# Shaping a nanobody against an SRPBCC family protein

The target is an SRPBCC family protein from Bacteroidota, possibly a single domain of it: MEKFTSKITRAKCPAQLIYNRFESLEGLSSILHHEKIDHVEASRDECQIAVKGIGPIGVKVDAREPFKTLKYTSTNGKPIAFTVWLQLVEVSSQDTRIRLTLHADIPLVLRFMLKKKLQSGLDQAADQIASAFSF

The starting binder is a nanobody: QVQLVESGGGLVQPGRSLRLSCAASGYTLKGSIMAWYRQAPGKQRELVASIFNDGYAAYADSVKGRFTISRDNGKNTVYLQMNSLKPEDTAVYYCNVVGKDYWGQGTQVTVSS

Here is the predicted structure of the unmutated complex.
């Protein structure tokens, strides 16, 4: 089990606004616009992301701690089993700190190749979340 | 100068509906994240609903299923449809451009038998 923690990023809004966006997976289809994503099928608690070359990736919300933490876990283990935490700390109504934590079950033969890529991707995701709430 | 003007509040009985409007001037709402907040006397302002630039709407748990936020970019206006109103919804309602310090004077909603 490999563990990754993103850099801390910031948004000029209350934690509740960020939490409310991401506590339902139904919002993912409207923001997942990528040429490699065929479609996203989502409900409040679960989604399936059809990715070209990989197939469906299943994700569910495993735990909700209001305005503080959202925990997501893989449902089908493809391409690897993972758990992601979106962690929020509200410093003020105009300053919320954001951190992502990833636990991933990376096959031993792929660990060296994927570690840096997953860390960099996690940092980029934290940046993207912060920028979506920073106008 | 940026102005946000909330309207549509009033005194209503429990179970009734109201529709709030927030008209903006001096600022184009298209592409922004808009939010409705409310503040009851002696309480802190709380987030009620938000609508994102992609049209996704999110709500506080206390109003889910009863309130609907929407926007009309052509009229530069954001709405809050409030159904099945409860006494606990009594507050001054404000709209806000998220990430900016742009607030109106608010519109009073009073729900009382």

The site combines helical target residues, including Leu17, Arg21, Ser30 and Phe133, with loop residues such as Cys13, Gln94 and Phe135. Numbering runs sequentially along each chain, without an antibody scheme. All structures and binding effects here are computer predictions, not laboratory measurements. Each round mutates the baseline, meaning the best design so far, and is compared with it.

## Asp54 to Leu

The binder's Asp54, in CDR2, forms a salt bridge with target Arg21 and a hydrogen bond with target Ser30. What happens when it becomes leucine?

The variant is predicted to bind far worse, and no reliable pose emerges. Leucine has a similar shape but no charge or polar side-chain atoms, so the likely cost is the loss of both interactions.

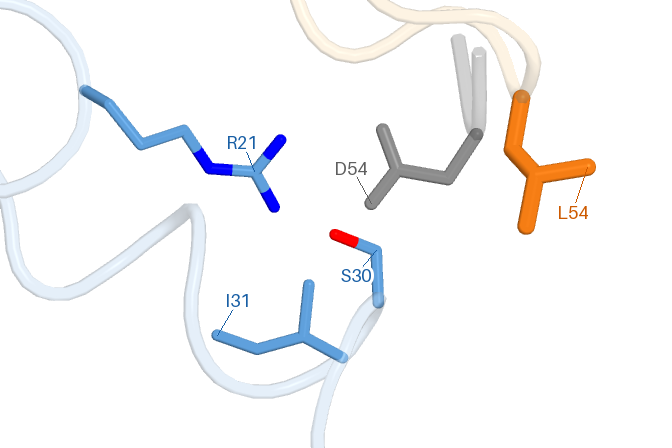
Asp54 to Leu, overlaid on the baseline pose near Arg21 and Ser30, with the old side chain gray, the new one orange and target residues blue. These views use one predicted model apiece and draw its polar contacts as dashes; a bond that most other predictions lack is treated as absent in the text.

## Tyr56 to Asn

Also in CDR2, the binder's Tyr56 rests against target Arg21 and Gly27. How does asparagine fare there?

It is predicted to impair binding severely, leaving the nanobody's placement uncertain. A broad ring can lie along an arginine and cover the helix surface that a glycine leaves open; a short amide probably cannot.

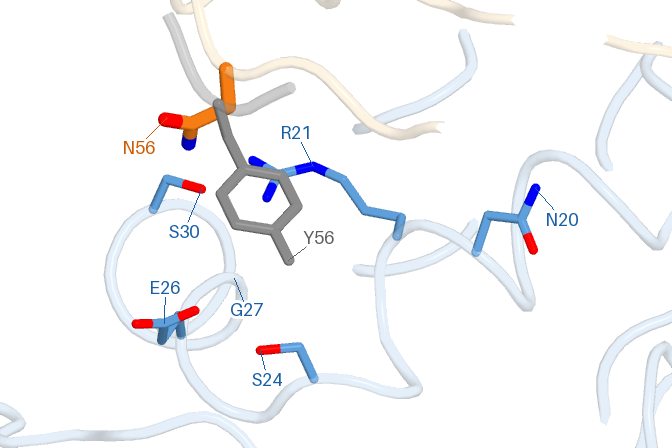
Tyr56 to Asn, near target Arg21 and Gly27.

## Ile33 to Val, Phe52 to Tyr and Asp101 to Asn

In the binder, Ile33 of CDR1 lies against target Phe133, Phe52 of CDR2 meets target Leu17, Arg21 and Phe133, and Asp101 of CDR3 has no consistent partner. What follows when they become valine, tyrosine and asparagine?

This design is a better predicted binder and becomes the baseline. The pose shifts, and Tyr52 keeps the ring's contacts while adding a hydrogen bond to the backbone of target Leu17. Val33 only grazes target Ala132, Phe133 and Phe135, and Asn101 still lacks a regular contact. The new hydrogen bond is a plausible contributor, but no mutation can be credited individually.

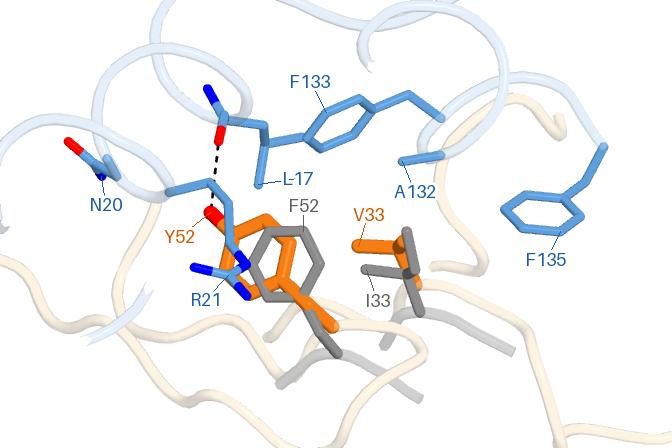
Phe52 to Tyr and Ile33 to Val, with target Leu17, Arg21 and Phe133.

## Tyr52 to Arg

The binder's Tyr52 now touches target Leu17, Arg21 and Phe133 and bonds to the Leu17 backbone. What does arginine do in its place?

The mutation is predicted to diminish binding greatly. In a different pose, Arg52 meets target Asn20 and forms a salt bridge with target Glu23, while lying near the like charge of target Arg44. The original niche, largely hydrophobic and bordered by an arginine, probably suits a neutral ring much better.

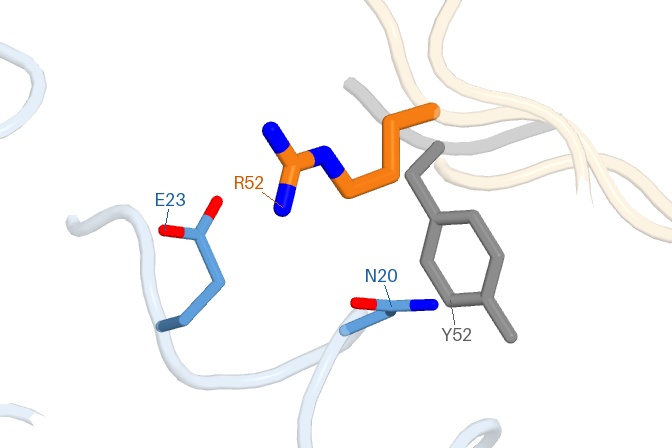
Tyr52 to Arg, with the old binder overlaid on the new pose beside target Asn20 and Glu23.

## Gly31 to Leu

The binder's Gly31, in CDR1, just brushes target Phe135. What is the effect of a leucine here?

It is predicted to improve binding, and Leu31 joins the baseline. The new side chain settles against Phe135, presumably burying aromatic surface that glycine cannot reach.

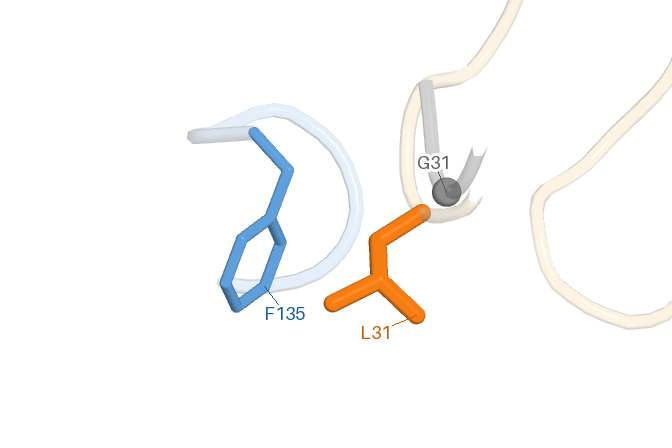
Gly31 to Leu, next to target Phe135.

## Leu31 to Gly, Tyr52 to Phe and Ala58 to Pro

The binder's Leu31 covers target Phe135, Tyr52 holds its niche by target Leu17, and Ala58 of CDR2 touches target Asn20. What if the first two revert to glycine and phenylalanine while Ala58 becomes proline?

The result is a far poorer predicted binder, docked differently. Gly31 skims target His33, Phe52 moves to target Ile31, Ala132 and Phe133, and Pro58 meets target Phe133 and Phe135. Losing the leucine, losing the hydroxyl and constraining the backbone with proline could each contribute; this round cannot separate them.

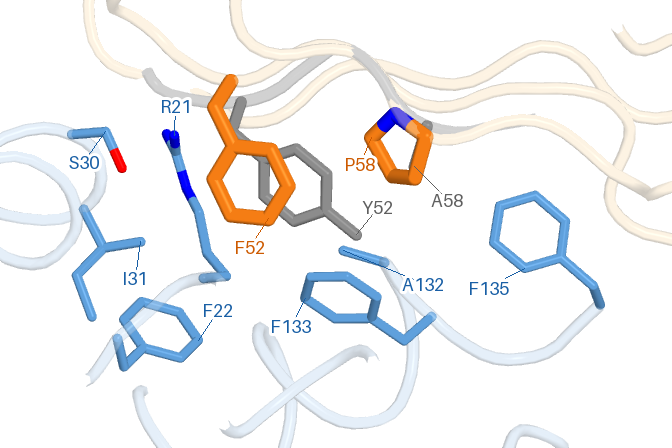
Tyr52 to Phe and Ala58 to Pro, with the old binder overlaid on the new pose near target Ile31, Phe133 and Phe135.

## Ser32 to Tyr

The binder's Ser32, in CDR1, makes only glancing contact with target Phe135. How does tyrosine compare?

The variant is predicted to bind worse. Tyr32 does lie against Phe135, but the binder's Leu31 no longer does. The larger residue seems to displace a useful neighbor, trading one contact for another.

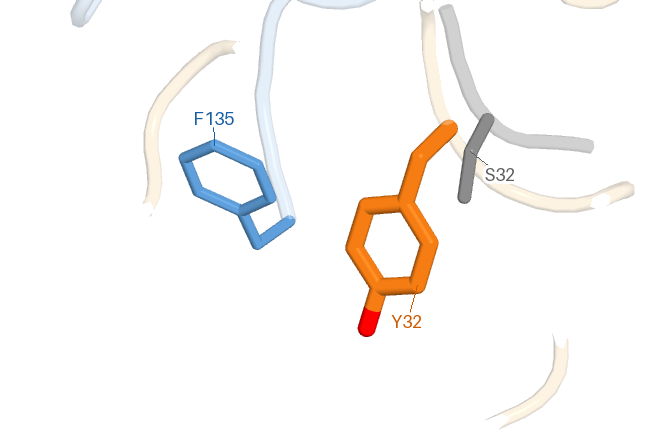
Ser32 to Tyr, beside target Phe135.

## Tyr56 to Ser

The binder's Tyr56 still spans target Arg21 and Gly27. What comes of exchanging it for serine?

Serine is predicted to diminish binding sharply, and no dependable pose is found. It offers a hydroxyl without a ring, which suggests that tyrosine's broad surface matters here.

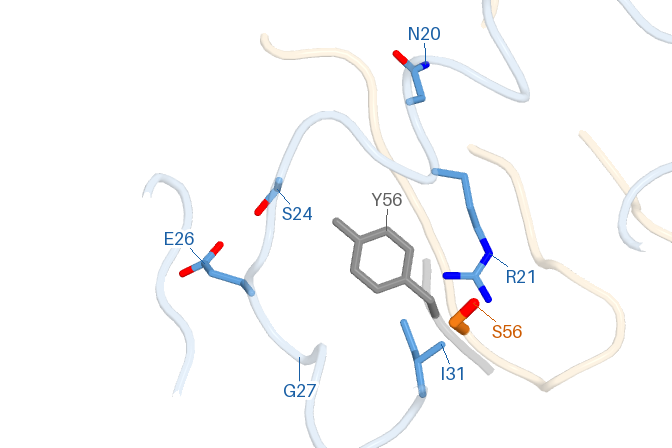
Tyr56 to Ser, near target Arg21 and Gly27.

## Gly99 to Ala

In CDR3, the binder's Gly99 forms a backbone-to-backbone hydrogen bond with target Lys12. What does adding a methyl group, to make alanine, bring?

It is predicted to boost binding, so Ala99 is carried forward. In place of the Lys12 bond, it nestles against target Phe133, Ser134 and Phe135, and the binder's Val98 gains a backbone hydrogen bond to target Gln94. Alanine likely fills a small gap and may also steady the loop.

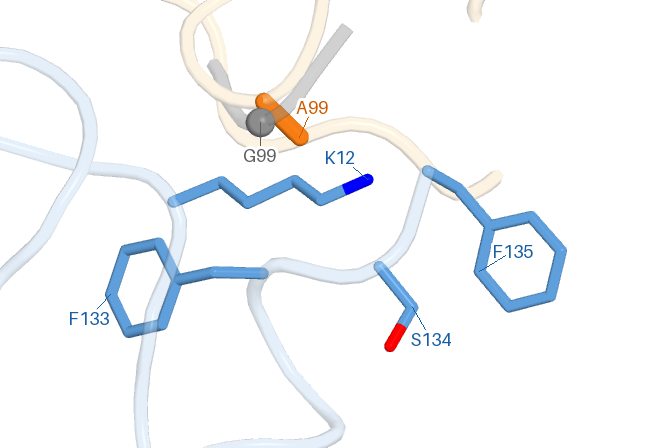
Gly99 to Ala, with target Lys12, Phe133, Ser134 and Phe135.

## Ser32 to Ile, Tyr56 to Thr and Val98 to Phe

The binder's Ser32 grazes target Phe135, and Tyr56 covers target Arg21 and Gly27. Val98, in CDR3, touches target Cys13 and Leu17 and bonds to target Gln94. How do isoleucine, threonine and phenylalanine fare in those respective places?

Together they are predicted to impair binding greatly, with no trustworthy pose. Removing the Tyr56 ring is a reasonable suspect given the earlier rounds, but either other mutation may share responsibility.

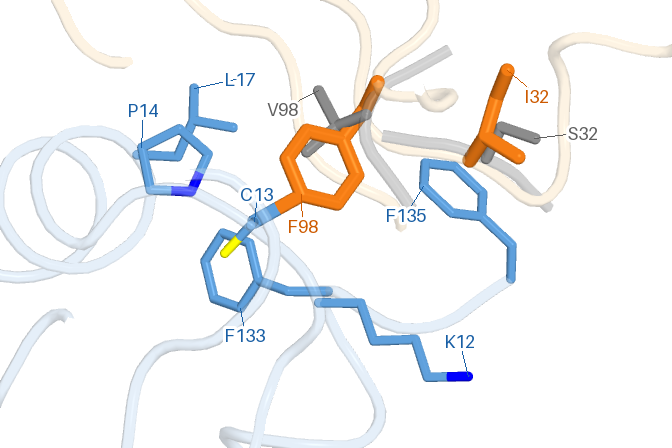
Val98 to Phe and Ser32 to Ile, near target Cys13, Leu17 and Phe135.

## Ser32 to Ile

The binder's Ser32 remains at the fringe of target Phe135. What does isoleucine do on its own?

This variant is a poorer predicted binder. Ile32 finds no lasting partner, and the binder loses the contacts of Leu31 with target Phe135 and Ala99 with target Phe133, along with Val98's bond to target Gln94. As with tyrosine, extra bulk appears to disturb the neighbors.

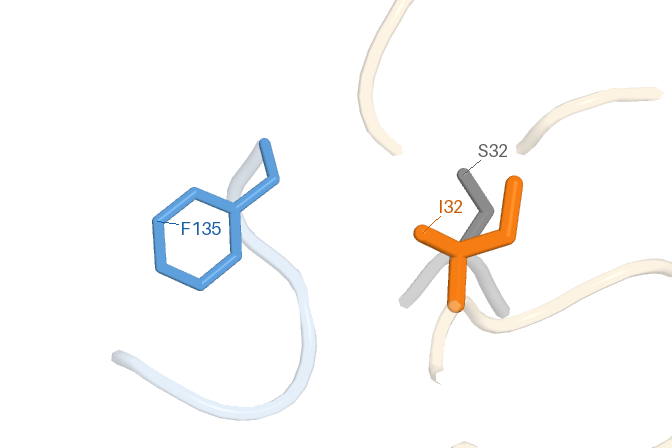
Ser32 to Ile, beside target Phe135.

## Val33 to Trp

In the current baseline, the binder's Val33 sits against target Phe133. What happens with tryptophan there?

The design is predicted to bind much worse. Trp33 reaches target Cys13, Leu17 and Phe133, but the binder's Leu31 leaves target Phe135, and Val98 loses target Cys13 and its bond to target Gln94. The large ring system probably takes space that the surrounding loops need.

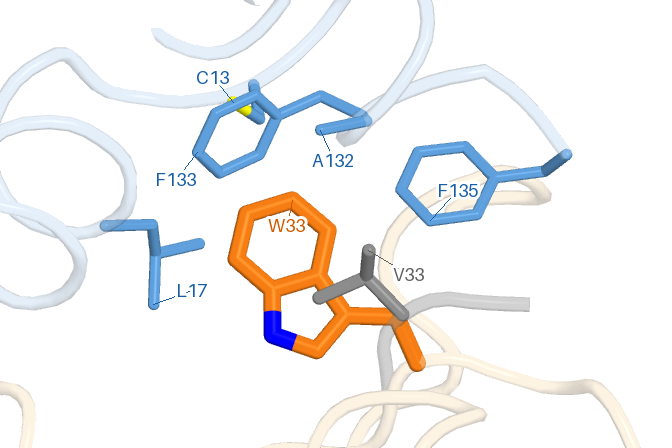
Val33 to Trp, among target Cys13, Leu17 and Phe133.

## Asn53 to Leu

The binder's Asn53, in CDR2, lightly touches target Ala132. How does the hydrophobic leucine perform?

It is predicted to diminish binding. Leu53 makes the same faint contact, while the binder's Val98 loses its bond to target Gln94 and Ala99 leaves target Phe133. The local contacts do not explain these changes in CDR3.

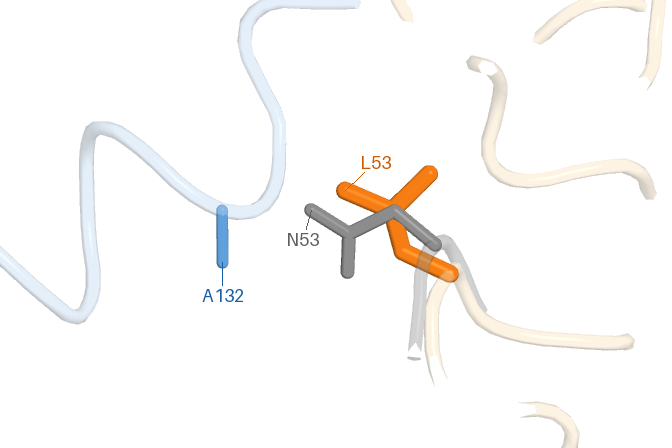
Asn53 to Leu, next to target Ala132.

## Tyr56 to Arg

The binder's Tyr56 lies over target Arg21 and Gly27. What about arginine, a long side chain with a flat, charged tip?

The variant is a much poorer predicted binder and has no well-defined pose. Repulsion from Arg21 may contribute, but neutral replacements also fare badly, so the missing aromatic ring is the likelier common cause.

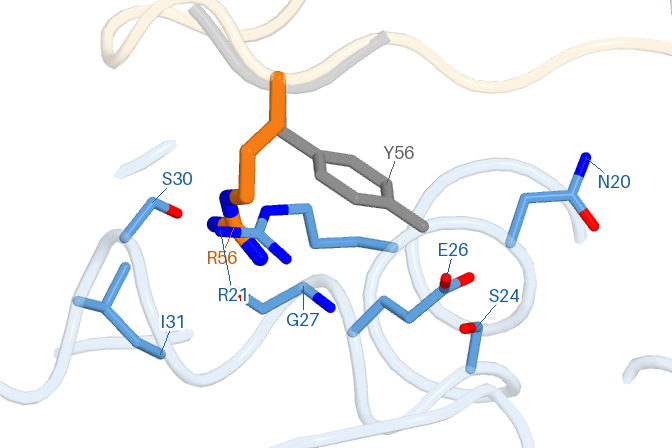
Tyr56 to Arg, overlaid on the baseline pose near target Arg21 and Gly27.

## Asp54 to Thr

The binder's Asp54 pairs with target Arg21 and Ser30. What results from threonine, which is polar but uncharged?

The design is predicted to bind far worse, again without a reliable placement. Threonine can form hydrogen bonds but no salt bridge. Taken with the leucine result, this points to the carboxylate as the important feature.

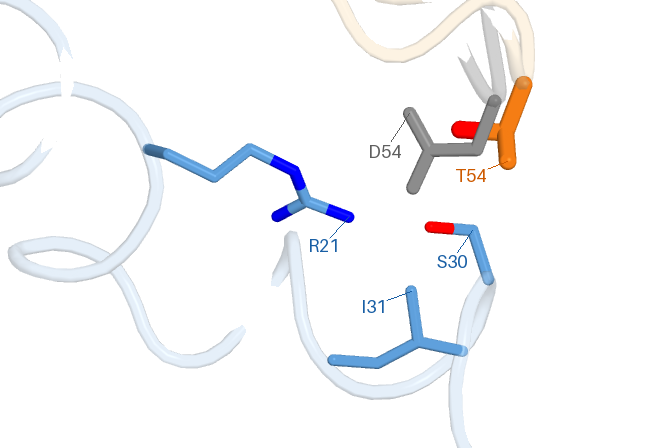
Asp54 to Thr, overlaid on the baseline pose near target Arg21 and Ser30.

## The resulting design

The best design carries Gly31 to Leu, Ile33 to Val, Phe52 to Tyr, Gly99 to Ala and Asp101 to Asn. It is predicted to bind far better than the starting nanobody, with a confidently modelled interface.

Its sequence is: QVQLVESGGGLVQPGRSLRLSCAASGYTLKLSVMAWYRQAPGKQRELVASIYNDGYAAYADSVKGRFTISRDNGKNTVYLQMNSLKPEDTAVYYCNVVAKNYWGQGTQVTVSS

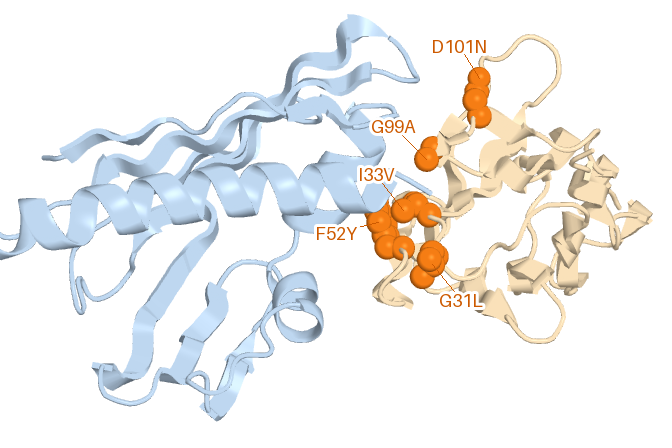
The whole final complex, with the target pale blue, the binder pale orange and side chains that differ from the start as orange spheres.

## What this target wants

Around target Arg21, the predictions favor a carboxylate at binder position 54 and an aromatic ring at 56. They also favor tyrosine at 52, fitting between target Leu17, Arg21 and Phe133 and bonding to the Leu17 backbone.

Around target Phe133 and Phe135, they favor modest hydrophobic side chains: leucine at binder position 31, valine at 33 and alanine at 99. The binder's Val98 meets target Cys13, Leu17 and Gln94, Leu47 meets target Gln16 and Leu17, Ala58 meets target Asn20, and Asn101 now touches target Gln94, though none of these positions is varied alone.

The predictions argue against removing the charge at binder position 54 or the ring at 56, and against arginine at 52, bulk at 32, tryptophan at 33 or leucine at 53. Added size is favored where it fills a gap and leaves neighboring contacts in place.